# A nanobody against a cyanobacterial HicB antitoxin

We start with a nanobody that lays its CDR3 loop along a strand of its target, backbone to backbone, and rests several side chains on a neighboring helix. The target is a HicB family antitoxin from a type II toxin-antitoxin system of Cyanophyceae.

Target sequence: MAQSKEVQGQSLEYYLSLKYPMSLYPEEDGGYTVIIPDLPGCLAQGDTLEEALENINEARELWIETVYRGNKKTIPSPSKRNSKVSSDS

Starting nanobody: QVQLQESGGGLVQAGGSLRLSCTTSGRPASSFDMSWFRQAPGEEREFVGAISRRGGSTDYADSVKGRFTISRDNAKNTFYLQMNSLKTEDTAVYYCAAEGRIYVFDGEPLTYWGQGTQVTVSS

All structures and outcomes here are computed predictions, untested by experiment. Numbering runs sequentially along each chain, without an antibody scheme.

In the binder's CDR3, Arg101, Tyr103 and Phe105 form backbone hydrogen bonds with target Gln45, Leu43 and Gly41, respectively. Binder Ile102, Val104, Phe105 and Leu110 lie against the helix, and Tyr112 hydrogen-bonds to target Glu58. From CDR1, Arg27 reaches target Glu54, Asn55 and Glu58, while Arg54 in CDR2 pairs with target Asp47. Each trial mutates the best design so far, which we call the parent.

## Trial 1: Tyr103→Arg

Tyr103 rests on the target's Leu43 and Gln45, and we replace it with arginine. The calculation disfavors this. The nanobody can no longer be placed reliably, perhaps because a flexible, charged chain covers that leucine less well than a ring.

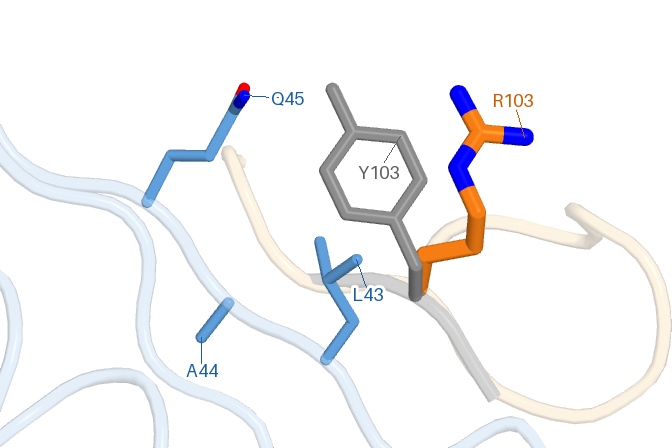
Tyr103→Arg, with the old side chain gray, the new one orange, and target Leu43, Ala44 and Gln45 blue. These views use one predicted model apiece and draw its polar contacts as dashes; a bond that most other predictions lack is treated as absent in the text.

## Trial 2: Ile102→Leu

Next door, Ile102 sits against target Asn55, Glu58 and Ala59. Its isomer leucine is disfavored by the calculation. No dependable binding arrangement emerges, which suggests that the position of the branch matters, either for fitting the helix or for keeping the loop extended.

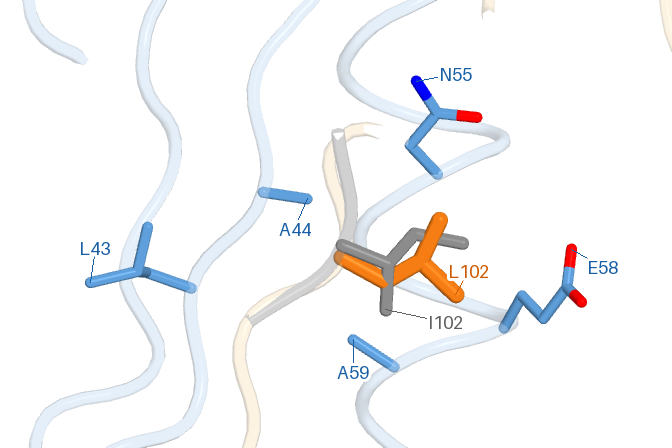
Ile102→Leu beside target Asn55, Glu58 and Ala59.

## Trial 3: Arg101→Tyr

Arg101 lies against target Gln45 and bonds to its backbone. What does tyrosine do here? It is disfavored, and the complex becomes uncertain. The target is acidic nearby, so losing the positive charge may be the cost.

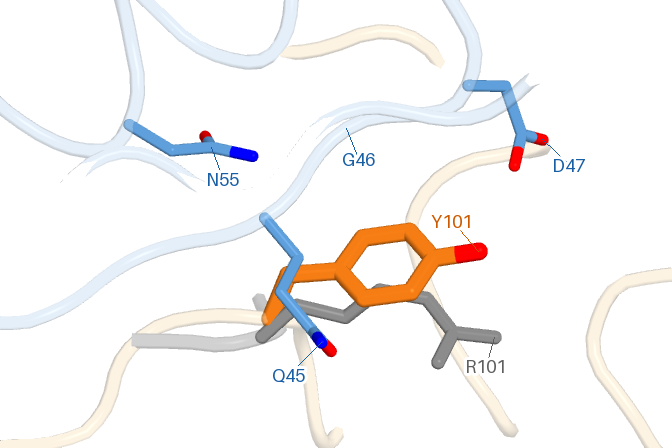
Arg101→Tyr near target Gln45, Gly46 and Asp47.

## Trial 4: Tyr103→Ile

Back at Tyr103, over target Leu43 and Gln45, we try isoleucine. The calculation favors the parent and finds no convincing placement for the mutant. Being hydrophobic and suited to strands is apparently not enough here.

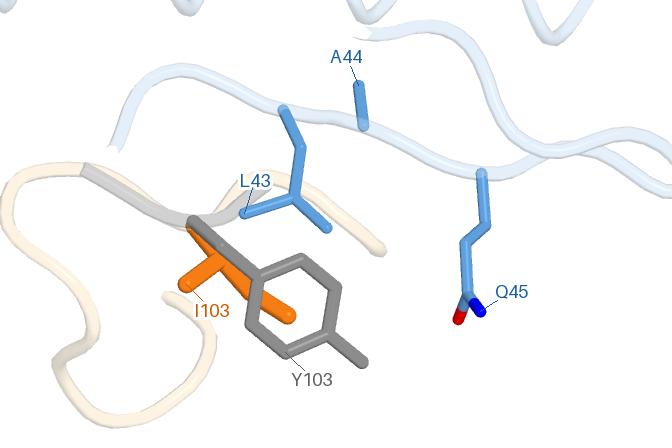
Tyr103→Ile with target Leu43, Ala44 and Gln45.

## Trial 5: Arg101→Leu

Now leucine takes the place of Arg101 alongside target Gln45. This mutation is disfavored. We have no trustworthy structure to inspect, but the result fits a need for arginine's charge or reach.

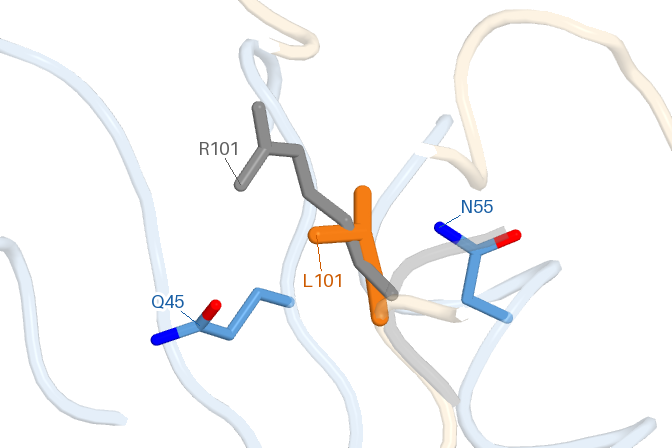
Arg101→Leu near target Gln45 and Asn55.

## Trial 6: Val104→Leu

Val104 touches a hydrophobic patch made of target Ala59, Leu62 and Trp63, and leucine lengthens it by one carbon. The calculation favors the mutation, so we carry it forward. Leucine meets the same residues, and its shape may simply fit them better than valine's.

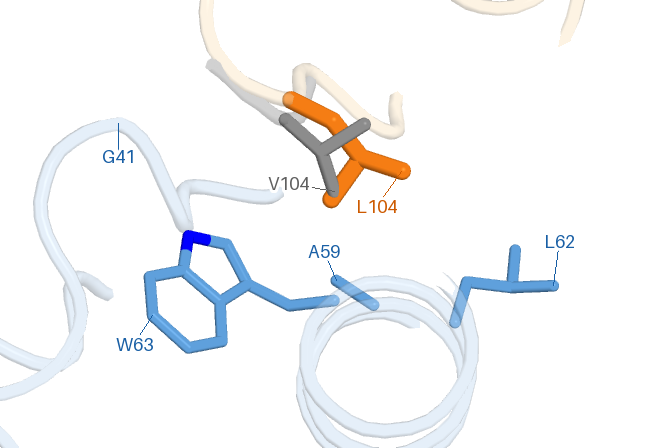
Val104→Leu against target Ala59, Leu62 and Trp63.

## Trial 7: Gly100→Ser

Gly100, in CDR3, has no lasting contact with the target. Serine here is favored and joins the parent. It makes no steady contact either, but binder Leu104 gains a backbone hydrogen bond with target Cys42, while binder Arg53 loses a salt bridge to target Asp47. Serine is less flexible than glycine and may steady the loop for strand pairing.

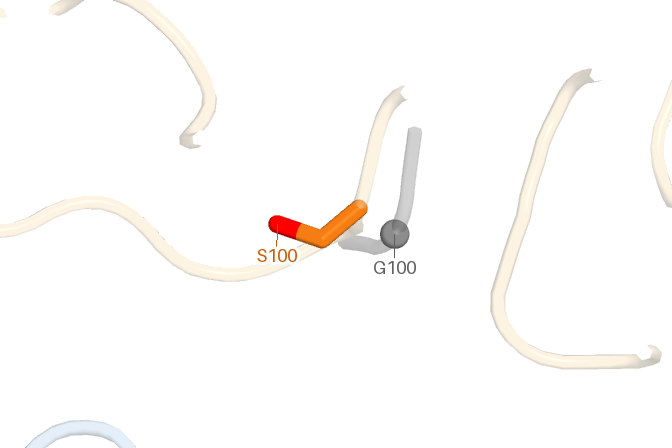
Gly100→Ser, with no target residue close enough to draw.

## Trial 8: Leu104→Ala

Leu104 now bonds to target Cys42 and touches Ala59, Leu62 and Trp63. Trimming it to alanine comes out about even, so leucine stays. Alanine loses Cys42 and Ala59, keeps the other packing, and adds a backbone hydrogen bond to Trp63. Elsewhere, binder Arg101 pairs with target Glu51, and binder Phe105 bonds to the backbone of target Gly41. These gains may offset the losses.

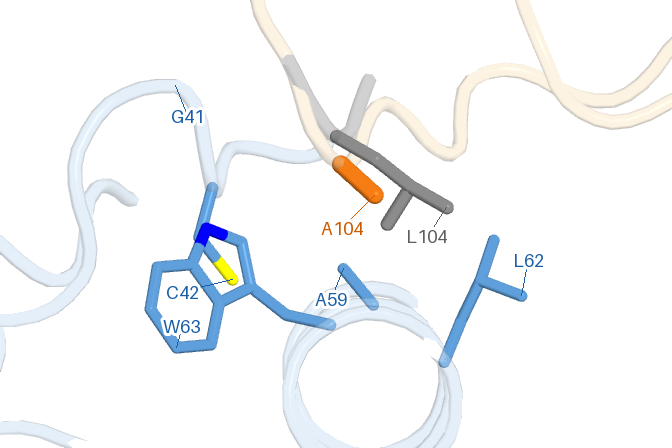
Leu104→Ala with target Cys42, Ala59, Leu62 and Trp63.

## Trial 9: Phe105→Met

Phe105 lies on target Trp63, Thr66 and Val67, and methionine offers a flexible, nonpolar substitute. The calculation has no clear preference, and we keep phenylalanine. Methionine covers the same patch, so a ring seems optional. Binder Tyr103 gains a hydrogen bond to target Gln45, while binder Leu104 lets go of target Cys42, Ala59 and Leu62.

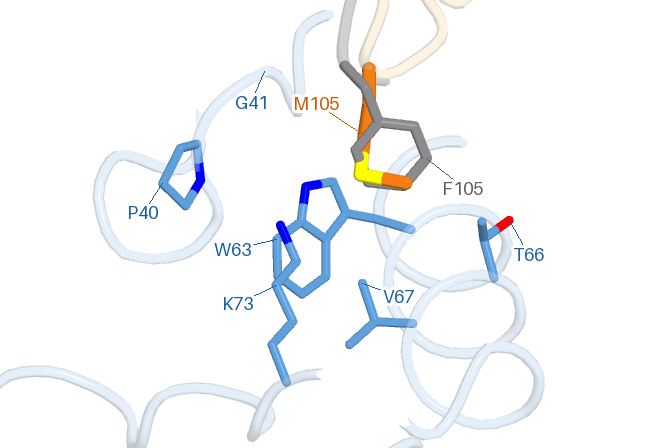
Phe105→Met beside target Trp63, Thr66 and Val67.

## Trial 10: Leu104→Phe

We next enlarge Leu104, which sits on target Ala59, Leu62 and Trp63, to phenylalanine. The larger residue is disfavored. It still touches Leu62 and Trp63 but loses Ala59 and the backbone bond to target Cys42, although binder Phe105 gains one to target Gly41. The ring is probably too bulky to settle in as leucine does.

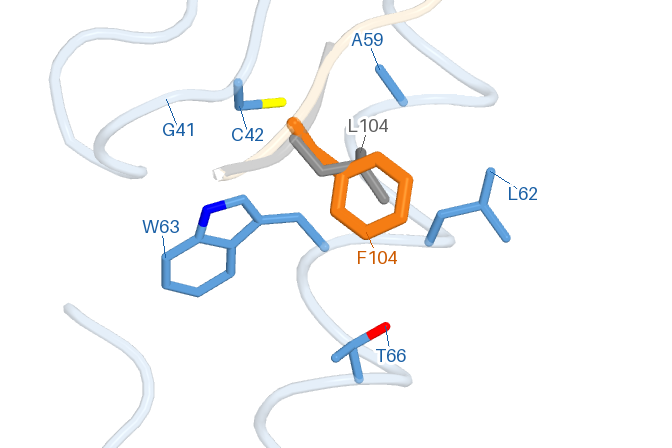
Leu104→Phe among target Cys42, Ala59, Leu62 and Trp63.

## Trial 11: Ser30→Thr

In CDR1, Ser30 makes no steady target contact, and threonine adds a methyl group. The outcome is essentially unchanged, and the parent stands. Threonine does not engage the target either, so the methyl presumably has little to do.

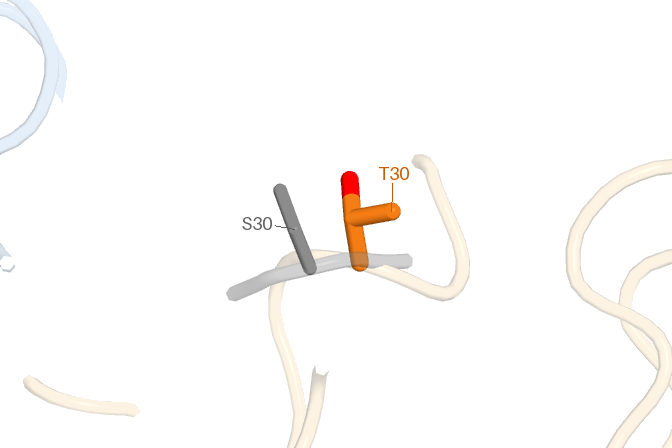
Ser30→Thr, with no target residue within drawing range.

## Trial 12: Phe32→Tyr

Phe32, also in CDR1 and without a steady target partner, gains a hydroxyl. This is favored by the calculation and becomes the new parent. Tyrosine forms no lasting target contact, so the contacts do not explain the gain. An effect within the nanobody is one possibility.

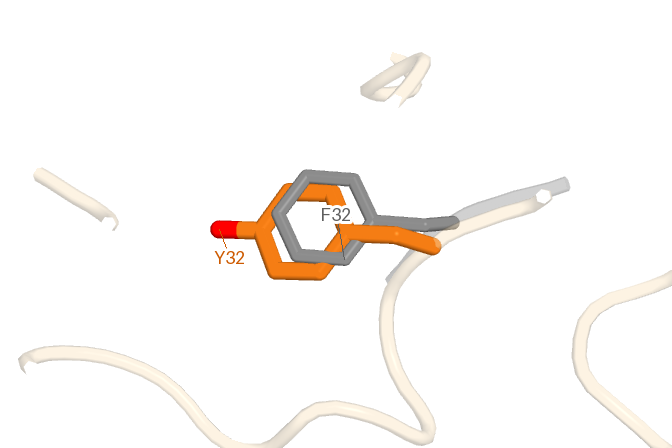
Phe32→Tyr, with no target residue near enough to show.

## Trial 13: Phe105→Tyr

We make the same mutation at Phe105, on target Trp63, Thr66 and Val67. Here the calculation disfavors it. The ring keeps its partners, binder Arg53 pairs with target Glu51, and binder Tyr103 touches target Gln45, but binder Leu104 loses its bond to target Cys42. A hydroxyl may sit poorly on this largely nonpolar patch and shift the loop.

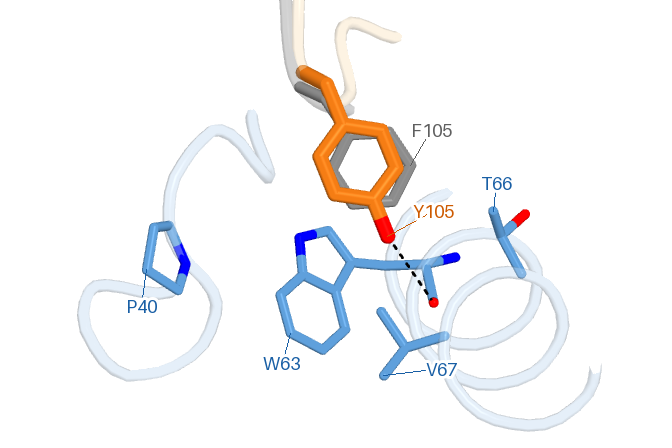
Phe105→Tyr against target Trp63, Thr66 and Val67.

## Trial 14: Arg101→Ala

In this parent, Arg101 runs along target Gln45 and Gly46 and forms a salt bridge with Asp47. Cutting it to alanine is strongly disfavored. The backbone bond and packing with Gln45 survive, but the contacts with Gly46 and Asp47 go. As with tyrosine and leucine, the likely problem is the missing long, positive side chain.

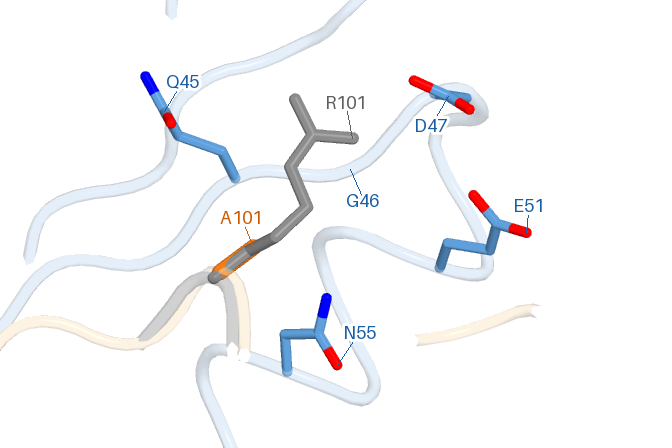
Arg101→Ala alongside target Gln45, Gly46 and Asp47.

## Trial 15: Tyr112→His

Tyr112 hydrogen-bonds to target Glu58, and we substitute histidine, another polar ring. The parent is favored. Histidine holds no steady target contact, probably because it is too short to reach the glutamate.

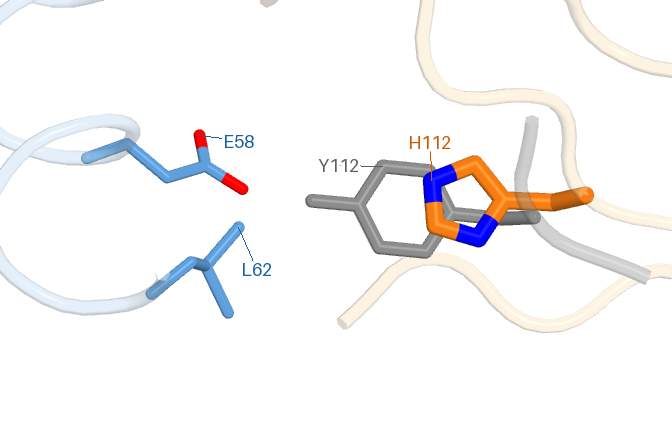
Tyr112→His near target Glu58 and Leu62.

## Trial 16: Leu110→Ile

Leu110 only grazes target Leu62. Isoleucine in its place is disfavored by the calculation. That light contact disappears, as does the bond from binder Leu104 to target Cys42, while binder Tyr103 picks up target Gln45. Branching nearer the backbone may reshape the loop.

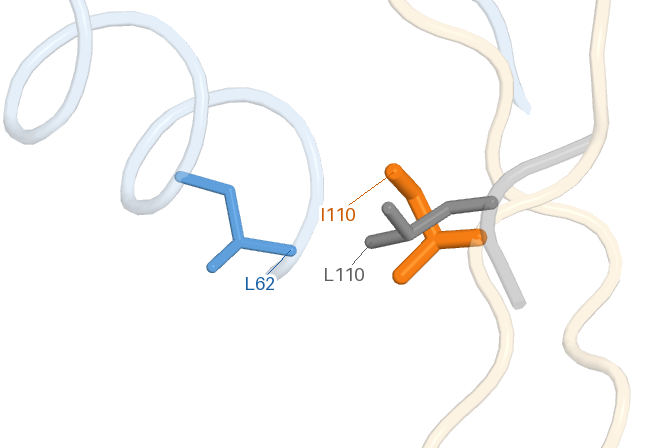
Leu110→Ile beside target Leu62.

## Trial 17: Phe105→Arg

Arginine now replaces Phe105 over target Trp63, Thr66 and Val67. The calculation disfavors the swap. Arginine bonds to target Gly41 through its backbone but abandons the patch, which probably has little to offer a charge. Again, binder Tyr103 gains target Gln45 and binder Leu104 loses target Cys42.

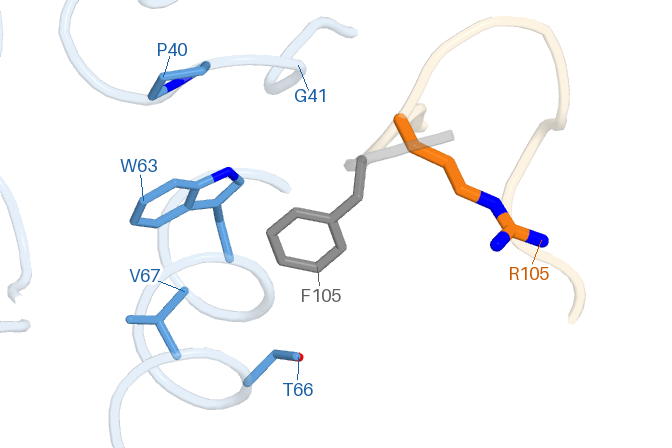
Phe105→Arg with target Gly41, Trp63, Thr66 and Val67.

## Trial 18: Tyr103→Lys

Tyr103 meets target Leu43 through both backbone bonding and packing. Lysine is disfavored here. It preserves those contacts, but its neighbors shift: Arg101 leaves target Gly46, Ile102 leaves target Asn55, Leu104 trades its bond to target Cys42 for packing, and Phe105 bonds to target Gly41. Tyrosine may help hold the whole segment in position.

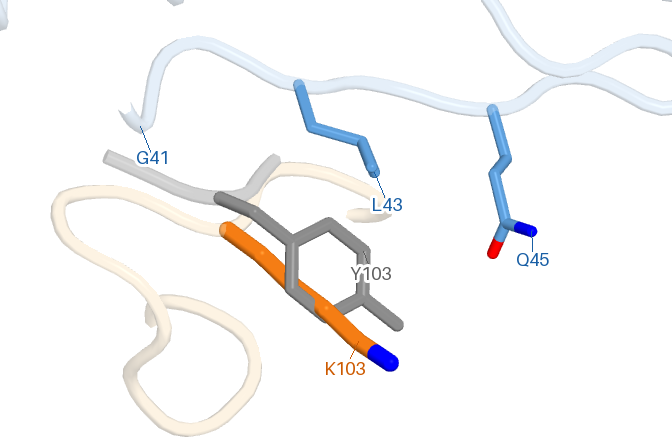
Tyr103→Lys near target Gly41, Leu43 and Gln45.

## Trial 19: Ile102→His

Ile102, against target Asn55, Glu58 and Ala59, becomes histidine. The calculation disfavors this by a wide margin and cannot place the nanobody with confidence. Together with the leucine result, that suggests a snug site suited to isoleucine's shape.

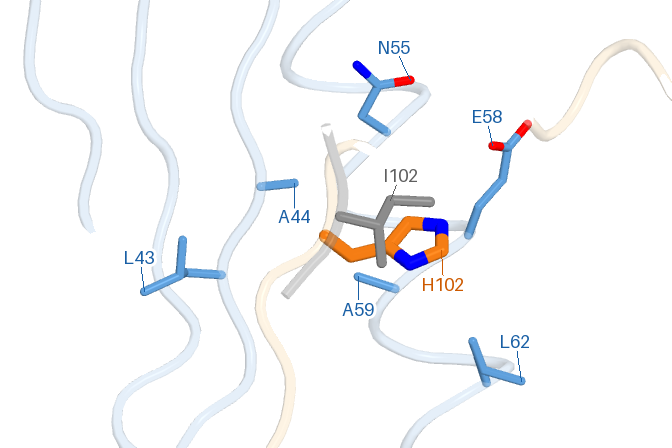
Ile102→His among target Leu43, Asn55, Glu58 and Ala59.

## Val104→Leu/Gly100→Ser/Phe32→Tyr

The best design carries these three mutations. It is strongly favored over the start, although confidence in its predicted interface is only moderate.

Final nanobody: QVQLQESGGGLVQAGGSLRLSCTTSGRPASSYDMSWFRQAPGEEREFVGAISRRGGSTDYADSVKGRFTISRDNAKNTFYLQMNSLKTEDTAVYYCAAESRIYLFDGEPLTYWGQGTQVTVSS

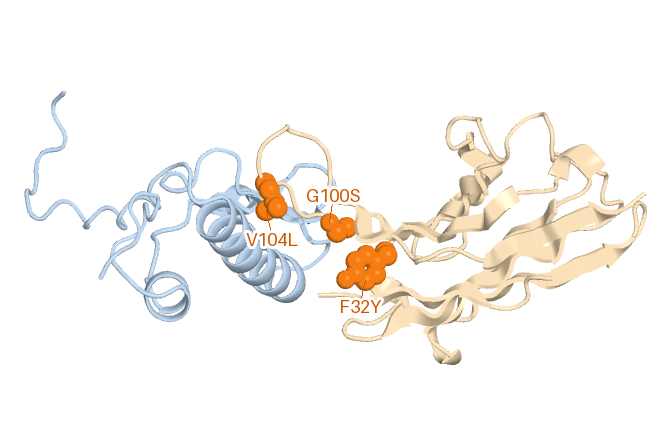
The final complex, with the target pale blue, the binder pale orange and the mutated side chains as orange spheres.

So what does this target want? The predictions favor a CDR3 that pairs its backbone with target Cys42, Leu43 and Gln45 while covering the adjacent helix. Binder positions 101 to 105 carry that interface. They call for arginine at 101 to reach target Asp47, isoleucine at 102, and tyrosine at 103. Leucine suits 104, with alanine about level, and 105 takes a nonpolar side chain, either phenylalanine or methionine.

Around that core, the modelled binder meets target Glu58 with Arg27 and Tyr112, and target Asp47 with Arg53. The predictions also favor binder Ser100, Tyr32 and Leu110, despite little or no direct contact. They argue against removing the charge at 101, reshaping 102, replacing the ring at 103, putting a bulky ring at 104, adding a hydroxyl or positive charge at 105, and shortening 112.